The surface this nanobody covers is mostly helical, with exposed methionine, leucine and isoleucine side chains lying among charged ones. It belongs to a bacterial protein, the T6SS transcription factor RovC-like DNA binding domain-containing protein.

Target sequence: MRVTISSLQDVPPQGAVVTEYDRRHMTQYMRLLDAAGEGASWQEAAQIILGLDAQKEPERVRLVHDAHLERARWLSSEGYRQLAAGRTG

Starting nanobody: EVQLVESGGGVVQPGGSLRLSCAASGFTFSRYSMYWYRQAAGIERELIAYINVDGTIIYVDSVKGRFTISRDNSENTMYLQMNSLRAEDTGLYYCARGRSIRALLLLGADDLDHWGQGTLVTVSS

Predicted starting complex, target first:
Amino acid sequence: MRVTISSLQDVPPQGAVVTEYDRRHMTQYMRLLDAAGEGASWQEAAQIILGLDAQKEPERVRLVHDAHLERARWLSSEGYRQLAAGRTG
Amino acid sequence: EVQLVESGGGVVQPGGSLRLSCAASGFTFSRYSMYWYRQAAGIERELIAYINVDGTIIYVDSVKGRFTISRDNSENTMYLQMNSLRAEDTGLYYCARGRSIRALLLLGADDLDHWGQGTLVTVSS
Repeated sequence: MRVTISSLQDVPPQGAVVTEYDRRHMTQYMRLLDAAGEGASWQEAAQIILGLDAQKEPERVRLVHDAHLERARWLSSEGYRQLAAGRTG
Repeated sequence: EVQLVESGGGVVQPGGSLRLSCAASGFTFSRYSMYWYRQAAGIERELIAYINVDGTIIYVDSVKGRFTISRDNSENTMYLQMNSLRAEDTGLYYCARGRSIRALLLLGADDLDHWGQGTLVTVSS
């Protein structure tokens, strides 16, 4: 059995291409989008989805949460735009 | 009782197309994000696509550009249009329902607890 251990970086690797980091964290990205859509606080989302302690390091945890949520939104906008372009409008 | 039933699998040649359906019942479908996973023999299930209640969509890049996820809330059904199929797409395809953040907080680590039985897709020459 192969176990892949992912460590959470403070900021995902940036760029216009999906990275191996992105593939490993895709579930977390999708859950961050769900939490944002439900109106959850960044503290709740970071603790429940990313496993970070917002009370210990609130400024860092906020940055980590926001960077990953922004990456998730970028991933969704590329997929959404491809679908929308196929429909013409 | 929550139920998810996949259909539309079959045998197809490389380059062919299939459309999968996931019929949902027992819950308010329009209020949940939905996921497609697949599982090849001897391998763990892999996430392939996601659709949120607001229409936000993510694909993993191995299927991006070839697969299209959609949902019809009036029919309580999610779809996966699969084009340009390859041998590595062969597997059992499952739909799954997402959990809310509050359900995750209350229930711990289990993030997907409702799965269909799967529909088999075989891509072979």

Every structure and every effect on binding described here is computed, not measured. Numbering runs sequentially along each chain and follows no antibody scheme. Each variant is made from, and compared with, the current lead, meaning the best design so far.

## Position 56 in CDR2

What does p.Thr56Ser do, given that the binder's threonine only grazes target Leu33 and Ser76?

The variant ranks about the same, so the starting design remains the current lead. Serine keeps a faint contact with target Ser76, and the missing methyl group appears to matter little at this edge of the interface.

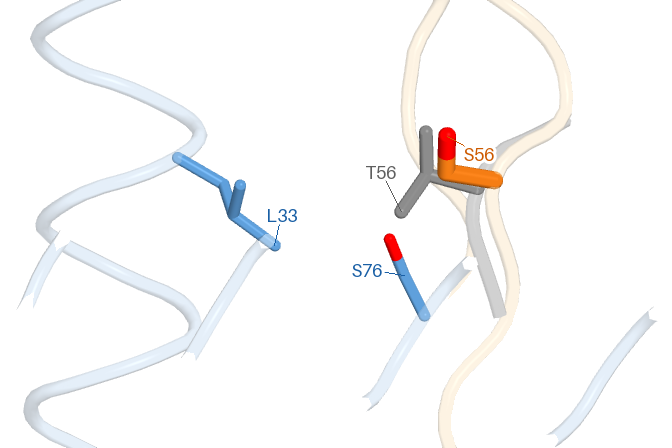
Substitution p.Thr56Ser beside target Leu33 and Ser76, with the old side chain in gray, the new one in orange and target residues in blue. In every panel, a dashed line is a polar contact in that particular model; only those that persist from model to model count as bonds in the text.

## Position 111 in CDR3

Binder Asp111 forms a salt bridge with target Arg31. What happens when p.Asp111Arg reverses its charge?

The ranking hardly moves, and the substitution is not kept. Arg111 finds no lasting partner, and binder Ile101 stops packing against target Glu38. The salt bridge seems dispensable, as ion pairs exposed to water often are.

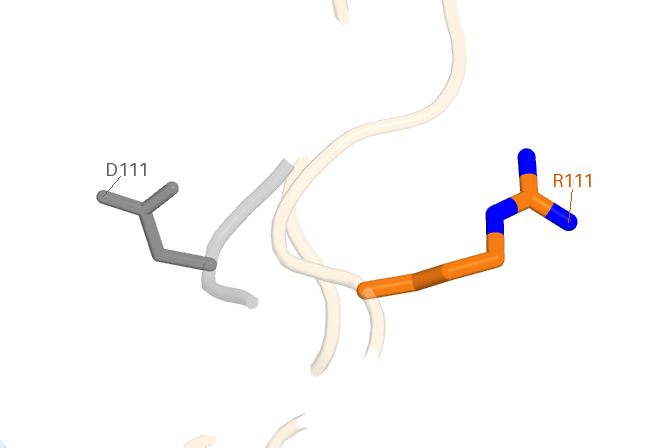
Substitution p.Asp111Arg, with the old binder laid onto the new pose and no target residue near enough to draw.

## Position 35 in CDR1

Binder Tyr35 rests against target Met30 and hydrogen-bonds to target Asp34. How does p.Tyr35Trp fare?

It ranks far better and becomes the current lead. Tryptophan gives up the hydrogen bond but spreads across target Thr27, Met30 and Arg31, while binder Ile58 loses its contact with target Met26. The larger ring probably covers enough of the helix to outweigh both losses.

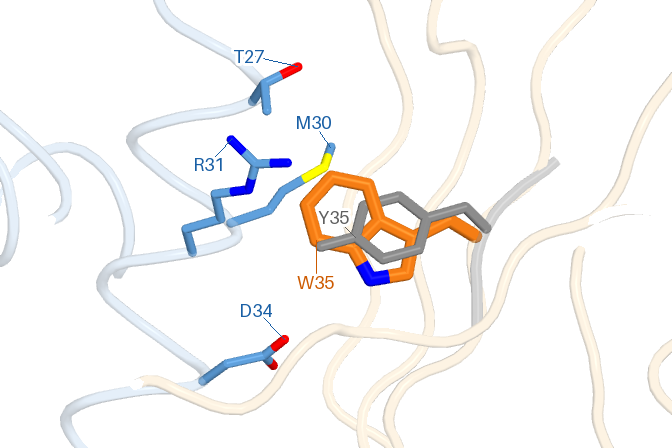
Substitution p.Tyr35Trp with target Thr27, Met30, Arg31 and Asp34.

## Positions 35 and 105

Binder Trp35 now lies across target Thr27, Met30 and Arg31, and Leu105 in CDR3 meets target Ile48. What follows from p.Trp35Tyr with p.Leu105Ile?

The pair is predicted to destabilize the complex greatly and is dropped. The binder cannot be placed reliably, so its contacts are unknown. Losing tryptophan is a likely cost, though the altered branching at position 105 may contribute.

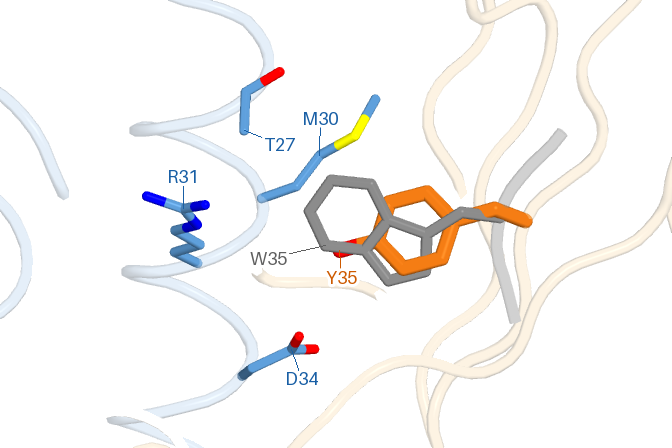
Substitution p.Trp35Tyr with target Thr27, Met30, Arg31 and Asp34.

## Positions 35 and 109

What if p.Trp35Tyr, on that same patch, comes with p.Ala109Ile, at a CDR3 residue whose backbone hydrogen-bonds to target Arg31?

This variant ranks far worse, leaving the current lead in place. Tyr35 touches target Met30 and hydrogen-bonds to Arg31 and Asp34. Ile109 keeps the backbone bond and reaches target Gln28, and binder Leu104 gains target Ile49. These added contacts apparently do not replace tryptophan's broad packing, although Ile109 could carry its own penalty.

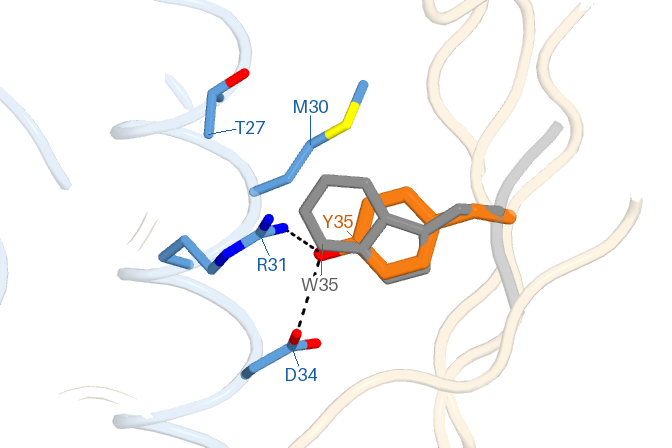
Substitution p.Trp35Tyr beside target Thr27, Met30, Arg31 and Asp34.

## Positions 55 and 100

Gly55 in CDR2 has no regular target partner, and Ser100 in CDR3 just brushes target Glu38. What comes of p.Gly55Tyr and p.Ser100Tyr together?

They rank far worse and are discarded. No dependable binding arrangement emerges to explain why. Glycine permits turns that other residues resist, so CDR2 may be strained, or either large ring may crowd its surroundings.

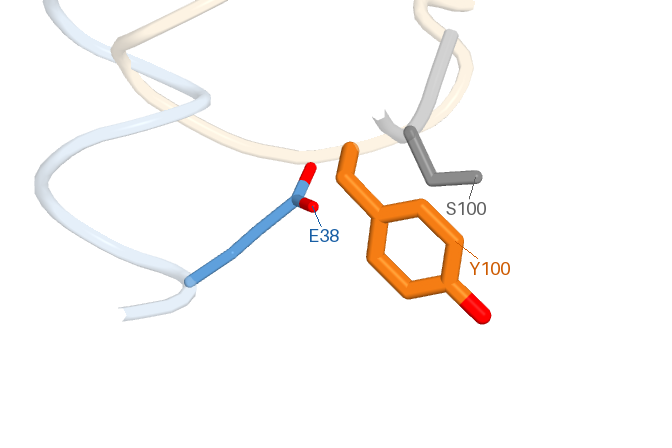
Substitution p.Ser100Tyr near target Glu38, with the variant laid onto the earlier design's pose.

## Positions 35 and 50

Binder Trp35 covers target Thr27, Met30 and Arg31, while Tyr50 in CDR2 lies against target Met30, Leu33 and Asp34 and hydrogen-bonds to the last. How do p.Trp35Asn and p.Tyr50Phe compare?

Strong destabilization is predicted, and neither is kept. The modelled placement is too uncertain to show contacts. Asparagine removes a broad ring and phenylalanine removes a hydroxyl, so both packing and hydrogen bonding plausibly suffer.

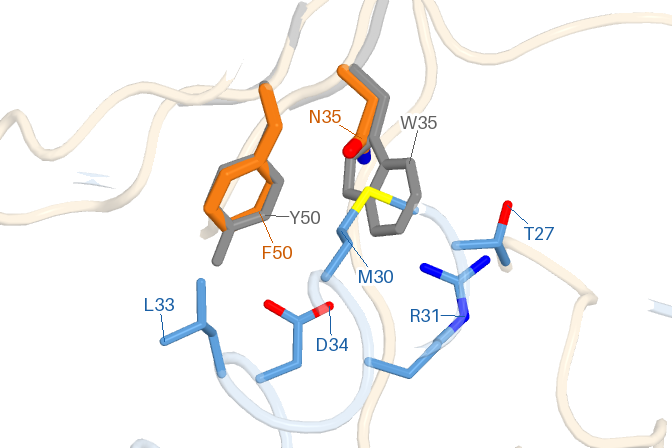
Substitutions p.Tyr50Phe and p.Trp35Asn with target Thr27, Met30, Arg31, Leu33 and Asp34.

## Position 101 in CDR3

Binder Ile101 nestles among target Ala40, Ile48 and Ile49, and its backbone hydrogen-bonds to target Glu38. What is the effect of p.Ile101Trp?

The variant ranks worse, so isoleucine stays. Tryptophan reaches target Ala35, Glu38, Ala40, Glu44, Ala45, Ile48 and Ile49, but the backbone bond disappears. Binder Asp111 also replaces Leu104 against target Arg31. The bulky ring probably shifts the loop, costing more than its wider reach returns.

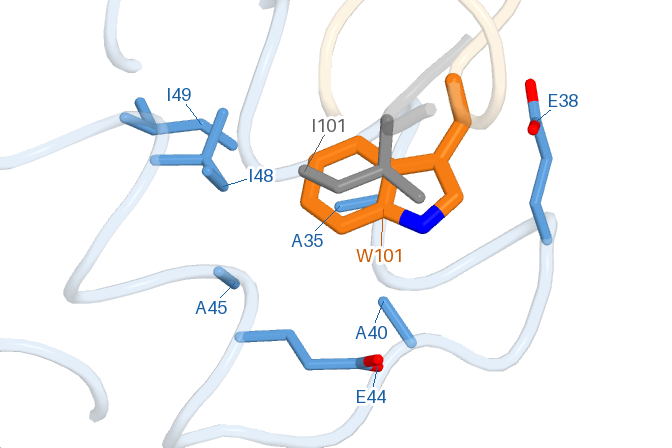
Substitution p.Ile101Trp among target Ala35, Glu38, Ala40, Glu44, Ala45, Ile48 and Ile49.

## Positions 35 and 110

What happens when p.Trp35Leu replaces the ring over target Thr27, Met30 and Arg31, and p.Asp110Tyr changes a CDR3 residue with no persistent target contact?

The result ranks far worse and is set aside. With no trustworthy model of the complex, the cause stays open. Leucine may be too small to span the patch, and tyrosine at 110 may disturb CDR3.

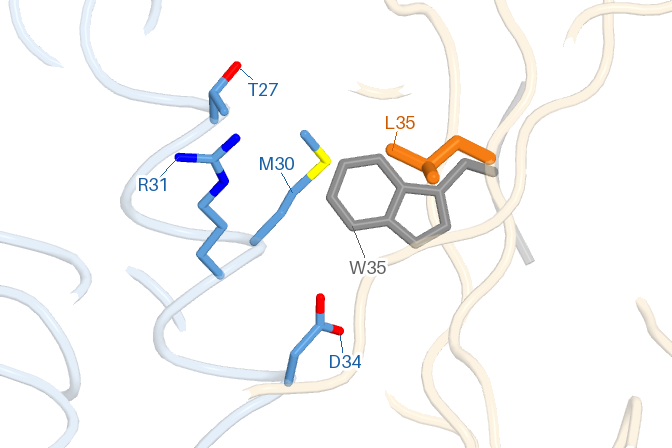
Substitution p.Trp35Leu with target Thr27, Met30, Arg31 and Asp34.

## Positions 104 and 111

In the current lead's CDR3, Leu104 leans on target Arg31 and Asp111 has no stable partner. How do p.Leu104Gly and p.Asp111Gln fare?

Together they are predicted to destabilize the complex severely, and the current lead stands. The binder's position is unresolved. Glycine removes a hydrophobic side chain and adds flexibility, a plausible cause that cannot be separated from the change at 111.

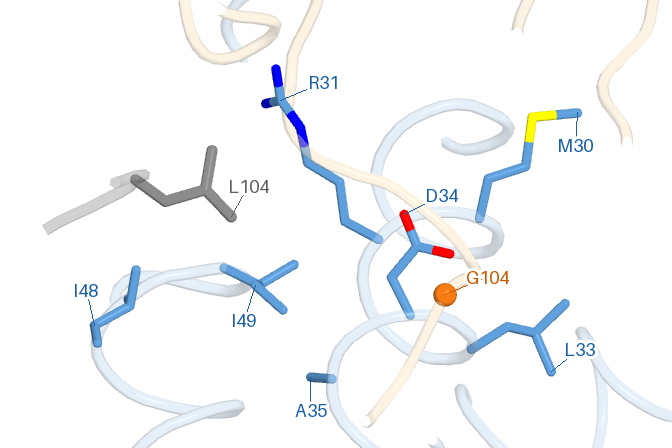
Substitution p.Leu104Gly, with the variant laid onto the earlier design's pose, near target Met30, Arg31, Leu33, Asp34, Ala35, Ile48 and Ile49.

## Position 110 in CDR3

Binder Asp110 makes no sustained contact with the target. What does p.Asp110Ser do alone?

It ranks far worse and is not adopted. The variant has no reliable placement, and direct contacts do not explain the loss. In this sequence, aspartate may help CDR3 hold its shape.

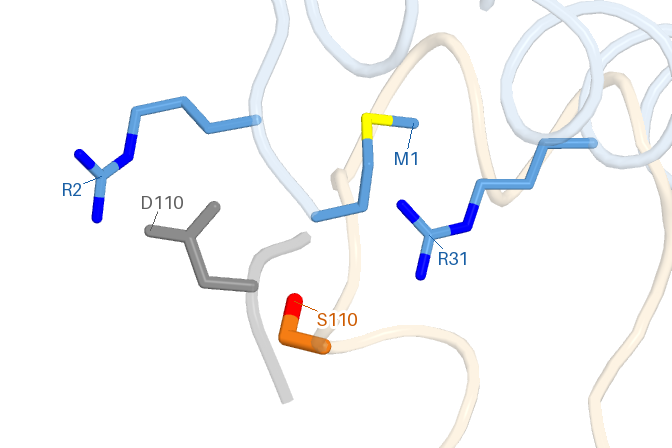
Substitution p.Asp110Ser near target Met1, Arg2 and Arg31, with the variant laid onto the earlier design's pose.

## Positions 99 and 100

Arg99 and Ser100 in CDR3 both skim target Glu38. What results from p.Arg99Val with p.Ser100Thr?

This pair ranks better, and both join Trp35 in the current lead. Val99 lightly touches target Asp34 and Glu38, while Thr100 settles against Glu38. Binder Ile101 gains target Glu44 and Ala45 and lets go of Ile49. Both new residues branch near the backbone and may steady the loop, but neither can be credited alone.

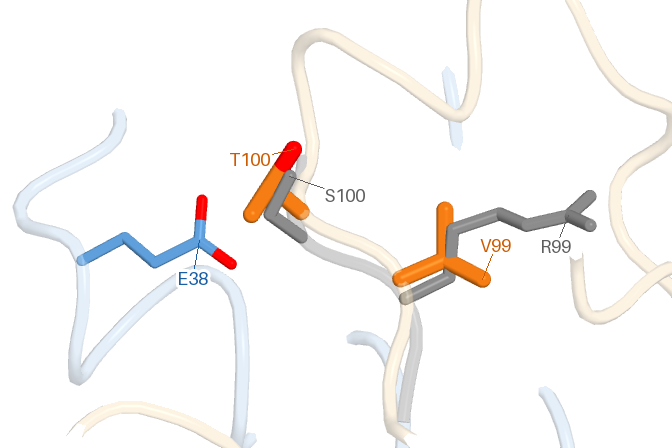
Substitutions p.Arg99Val and p.Ser100Thr beside target Glu38.

## Position 110 alongside Val99 and Thr100

Binder Asp110 now grazes target Arg31. What does p.Asp110Ser do in this setting?

The ranking is essentially unchanged, and aspartate stays. Serine has no lasting target contact. The same substitution ranks far worse before the changes at 99 and 100, so those may make the loop less reliant on Asp110. An outcome in one sequence need not transfer to another.

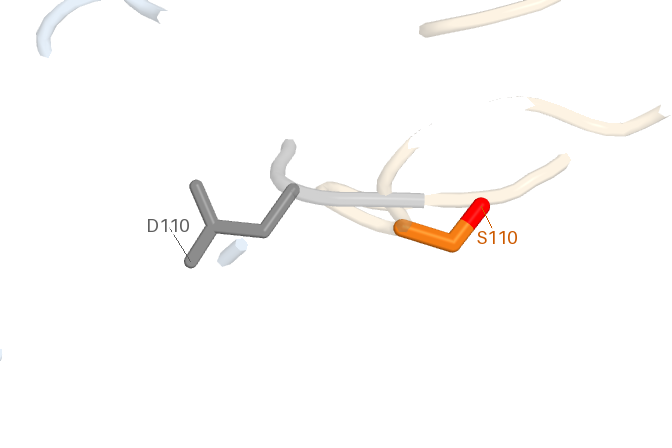
Substitution p.Asp110Ser, with the old binder laid onto the new pose and no target residue near enough to draw.

## Positions 50 and 111

Binder Tyr50 presses on target Met30, Leu33 and Asp34, hydrogen-bonding to Asp34 and the Met30 backbone. The backbone of binder Asp111 bonds to target Arg31. What do p.Tyr50Trp and p.Asp111Glu change?

They are predicted to destabilize the complex and are not carried forward. Trp50 still touches Met30 and Leu33 and bonds to Asp34, but loses the Met30 backbone bond and the packing against Asp34. Glu111 keeps its backbone bond, and binder Ile101 trades target Ala45 for Ile49. A poorer fit at 50 seems the likelier cause, though it is not isolated.

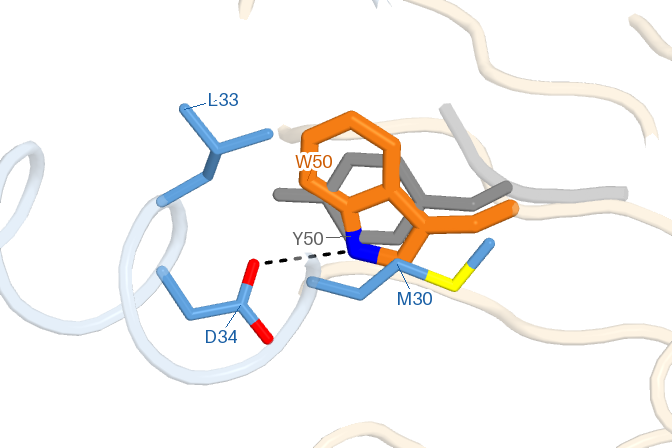
Substitution p.Tyr50Trp with target Met30, Leu33 and Asp34.

## Positions 56 and 109

Binder Thr56 sits just within reach of target Leu33 and Ser76, and binder Ala109 now lacks a regular partner. What about p.Thr56Gln with p.Ala109Ser?

The combination is predicted to stabilize the complex and becomes the current lead. Gln56 touches the same residues just as lightly, and Ser109 makes no consistent contact. The contacts do not explain the gain or show which substitution supplies it.

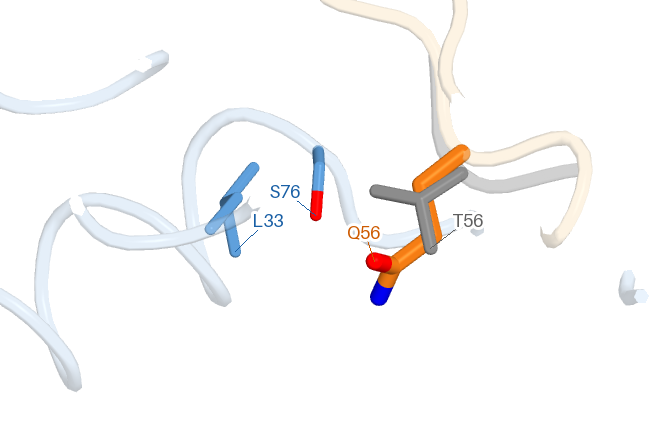
Substitution p.Thr56Gln beside target Leu33 and Ser76.

## Positions 50 and 102

Binder Tyr50 has its hydrogen bonds and packing around target Met30, Leu33 and Asp34, whereas Arg102 in CDR3 has no settled partner. How do p.Tyr50Pro and p.Arg102Ser fare?

The variant ranks far worse and is dropped. Its binding geometry cannot be modelled with confidence. Proline removes both ring and hydroxyl and may distort the backbone, although a contribution from position 102 remains possible.

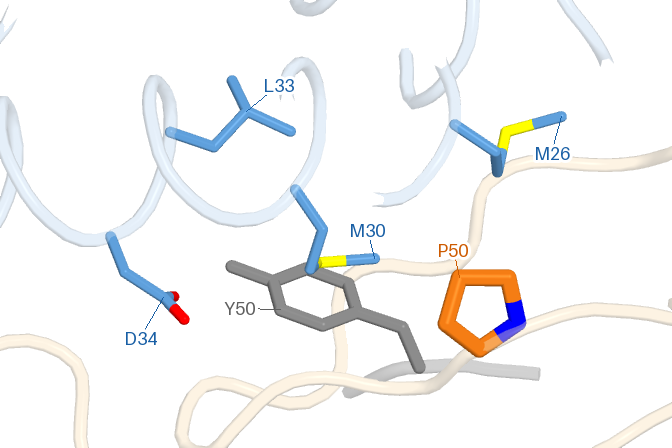
Substitution p.Tyr50Pro with target Met26, Met30, Leu33 and Asp34.

## Histidine at position 56

Binder Gln56 makes only glancing contact with target Leu33 and Ser76. What does p.Gln56His do?

It ranks worse, so glutamine stays. Histidine sits more firmly against Ser76 but no longer reaches Leu33. Its rigid ring may suit this edge less well, though losing Leu33 is a weak explanation, since serine also loses it with no clear cost.

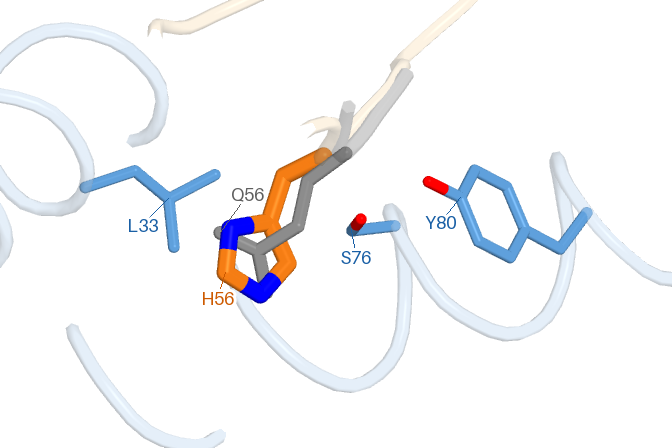
Substitution p.Gln56His with target Leu33, Ser76 and Tyr80.

## The resulting design

The best design overall carries p.Tyr35Trp, p.Thr56Gln, p.Arg99Val, p.Ser100Thr and p.Ala109Ser. It ranks far better than the start, and its interface is predicted with moderate confidence.

Final nanobody: EVQLVESGGGVVQPGGSLRLSCAASGFTFSRYSMWWYRQAAGIERELIAYINVDGQIIYVDSVKGRFTISRDNSENTMYLQMNSLRAEDTGLYYCARGVTIRALLLLGSDDLDHWGQGTLVTVSS

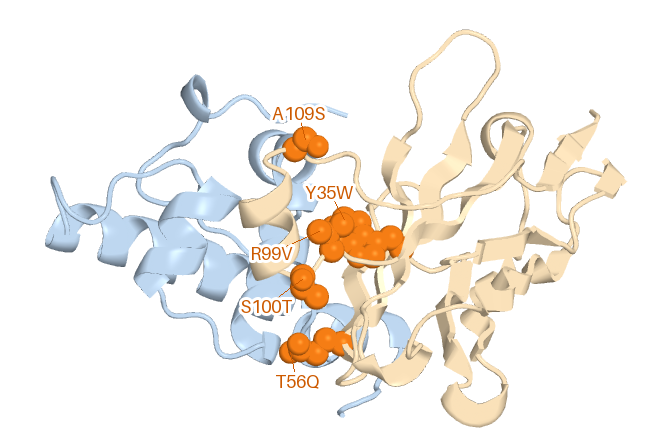
The whole final complex, with the target in pale blue, the binder in pale orange and side chains that differ from the start as orange spheres.

## What does this target want from a binder?

The predictions favor broad aromatic coverage of the helix around target Met30. Binder Trp35, spanning target Thr27, Met30 and Arg31, gives the clearest individual gain. Beside it, binder Tyr50 combines packing with hydrogen bonds to target Asp34 and the Met30 backbone. Binder Leu47 and Ile58 extend the hydrophobic cover, Ser33 bonds to target Asp34, and Asp61 pairs with target Arg23, though no variant tests these four.

In CDR3, the predictions favor medium-sized hydrophobic side chains around target Ile48, supplied by Ile101, Leu104 and Leu105, with the Ile101 backbone bonded to target Glu38. Val99 with Thr100 is favored as a pair, as is Ser109 with Gln56 in CDR2.

They disfavor tryptophan at binder position 101 and histidine at 56. Every variant that replaces Trp35, Tyr50 or Leu104 also ranks lower, though always with a second substitution present, as does the one with tyrosines at 55 and 100. Even a binder residue with little target contact, such as Asp110, calls for care, because its predicted importance depends on the rest of the loop.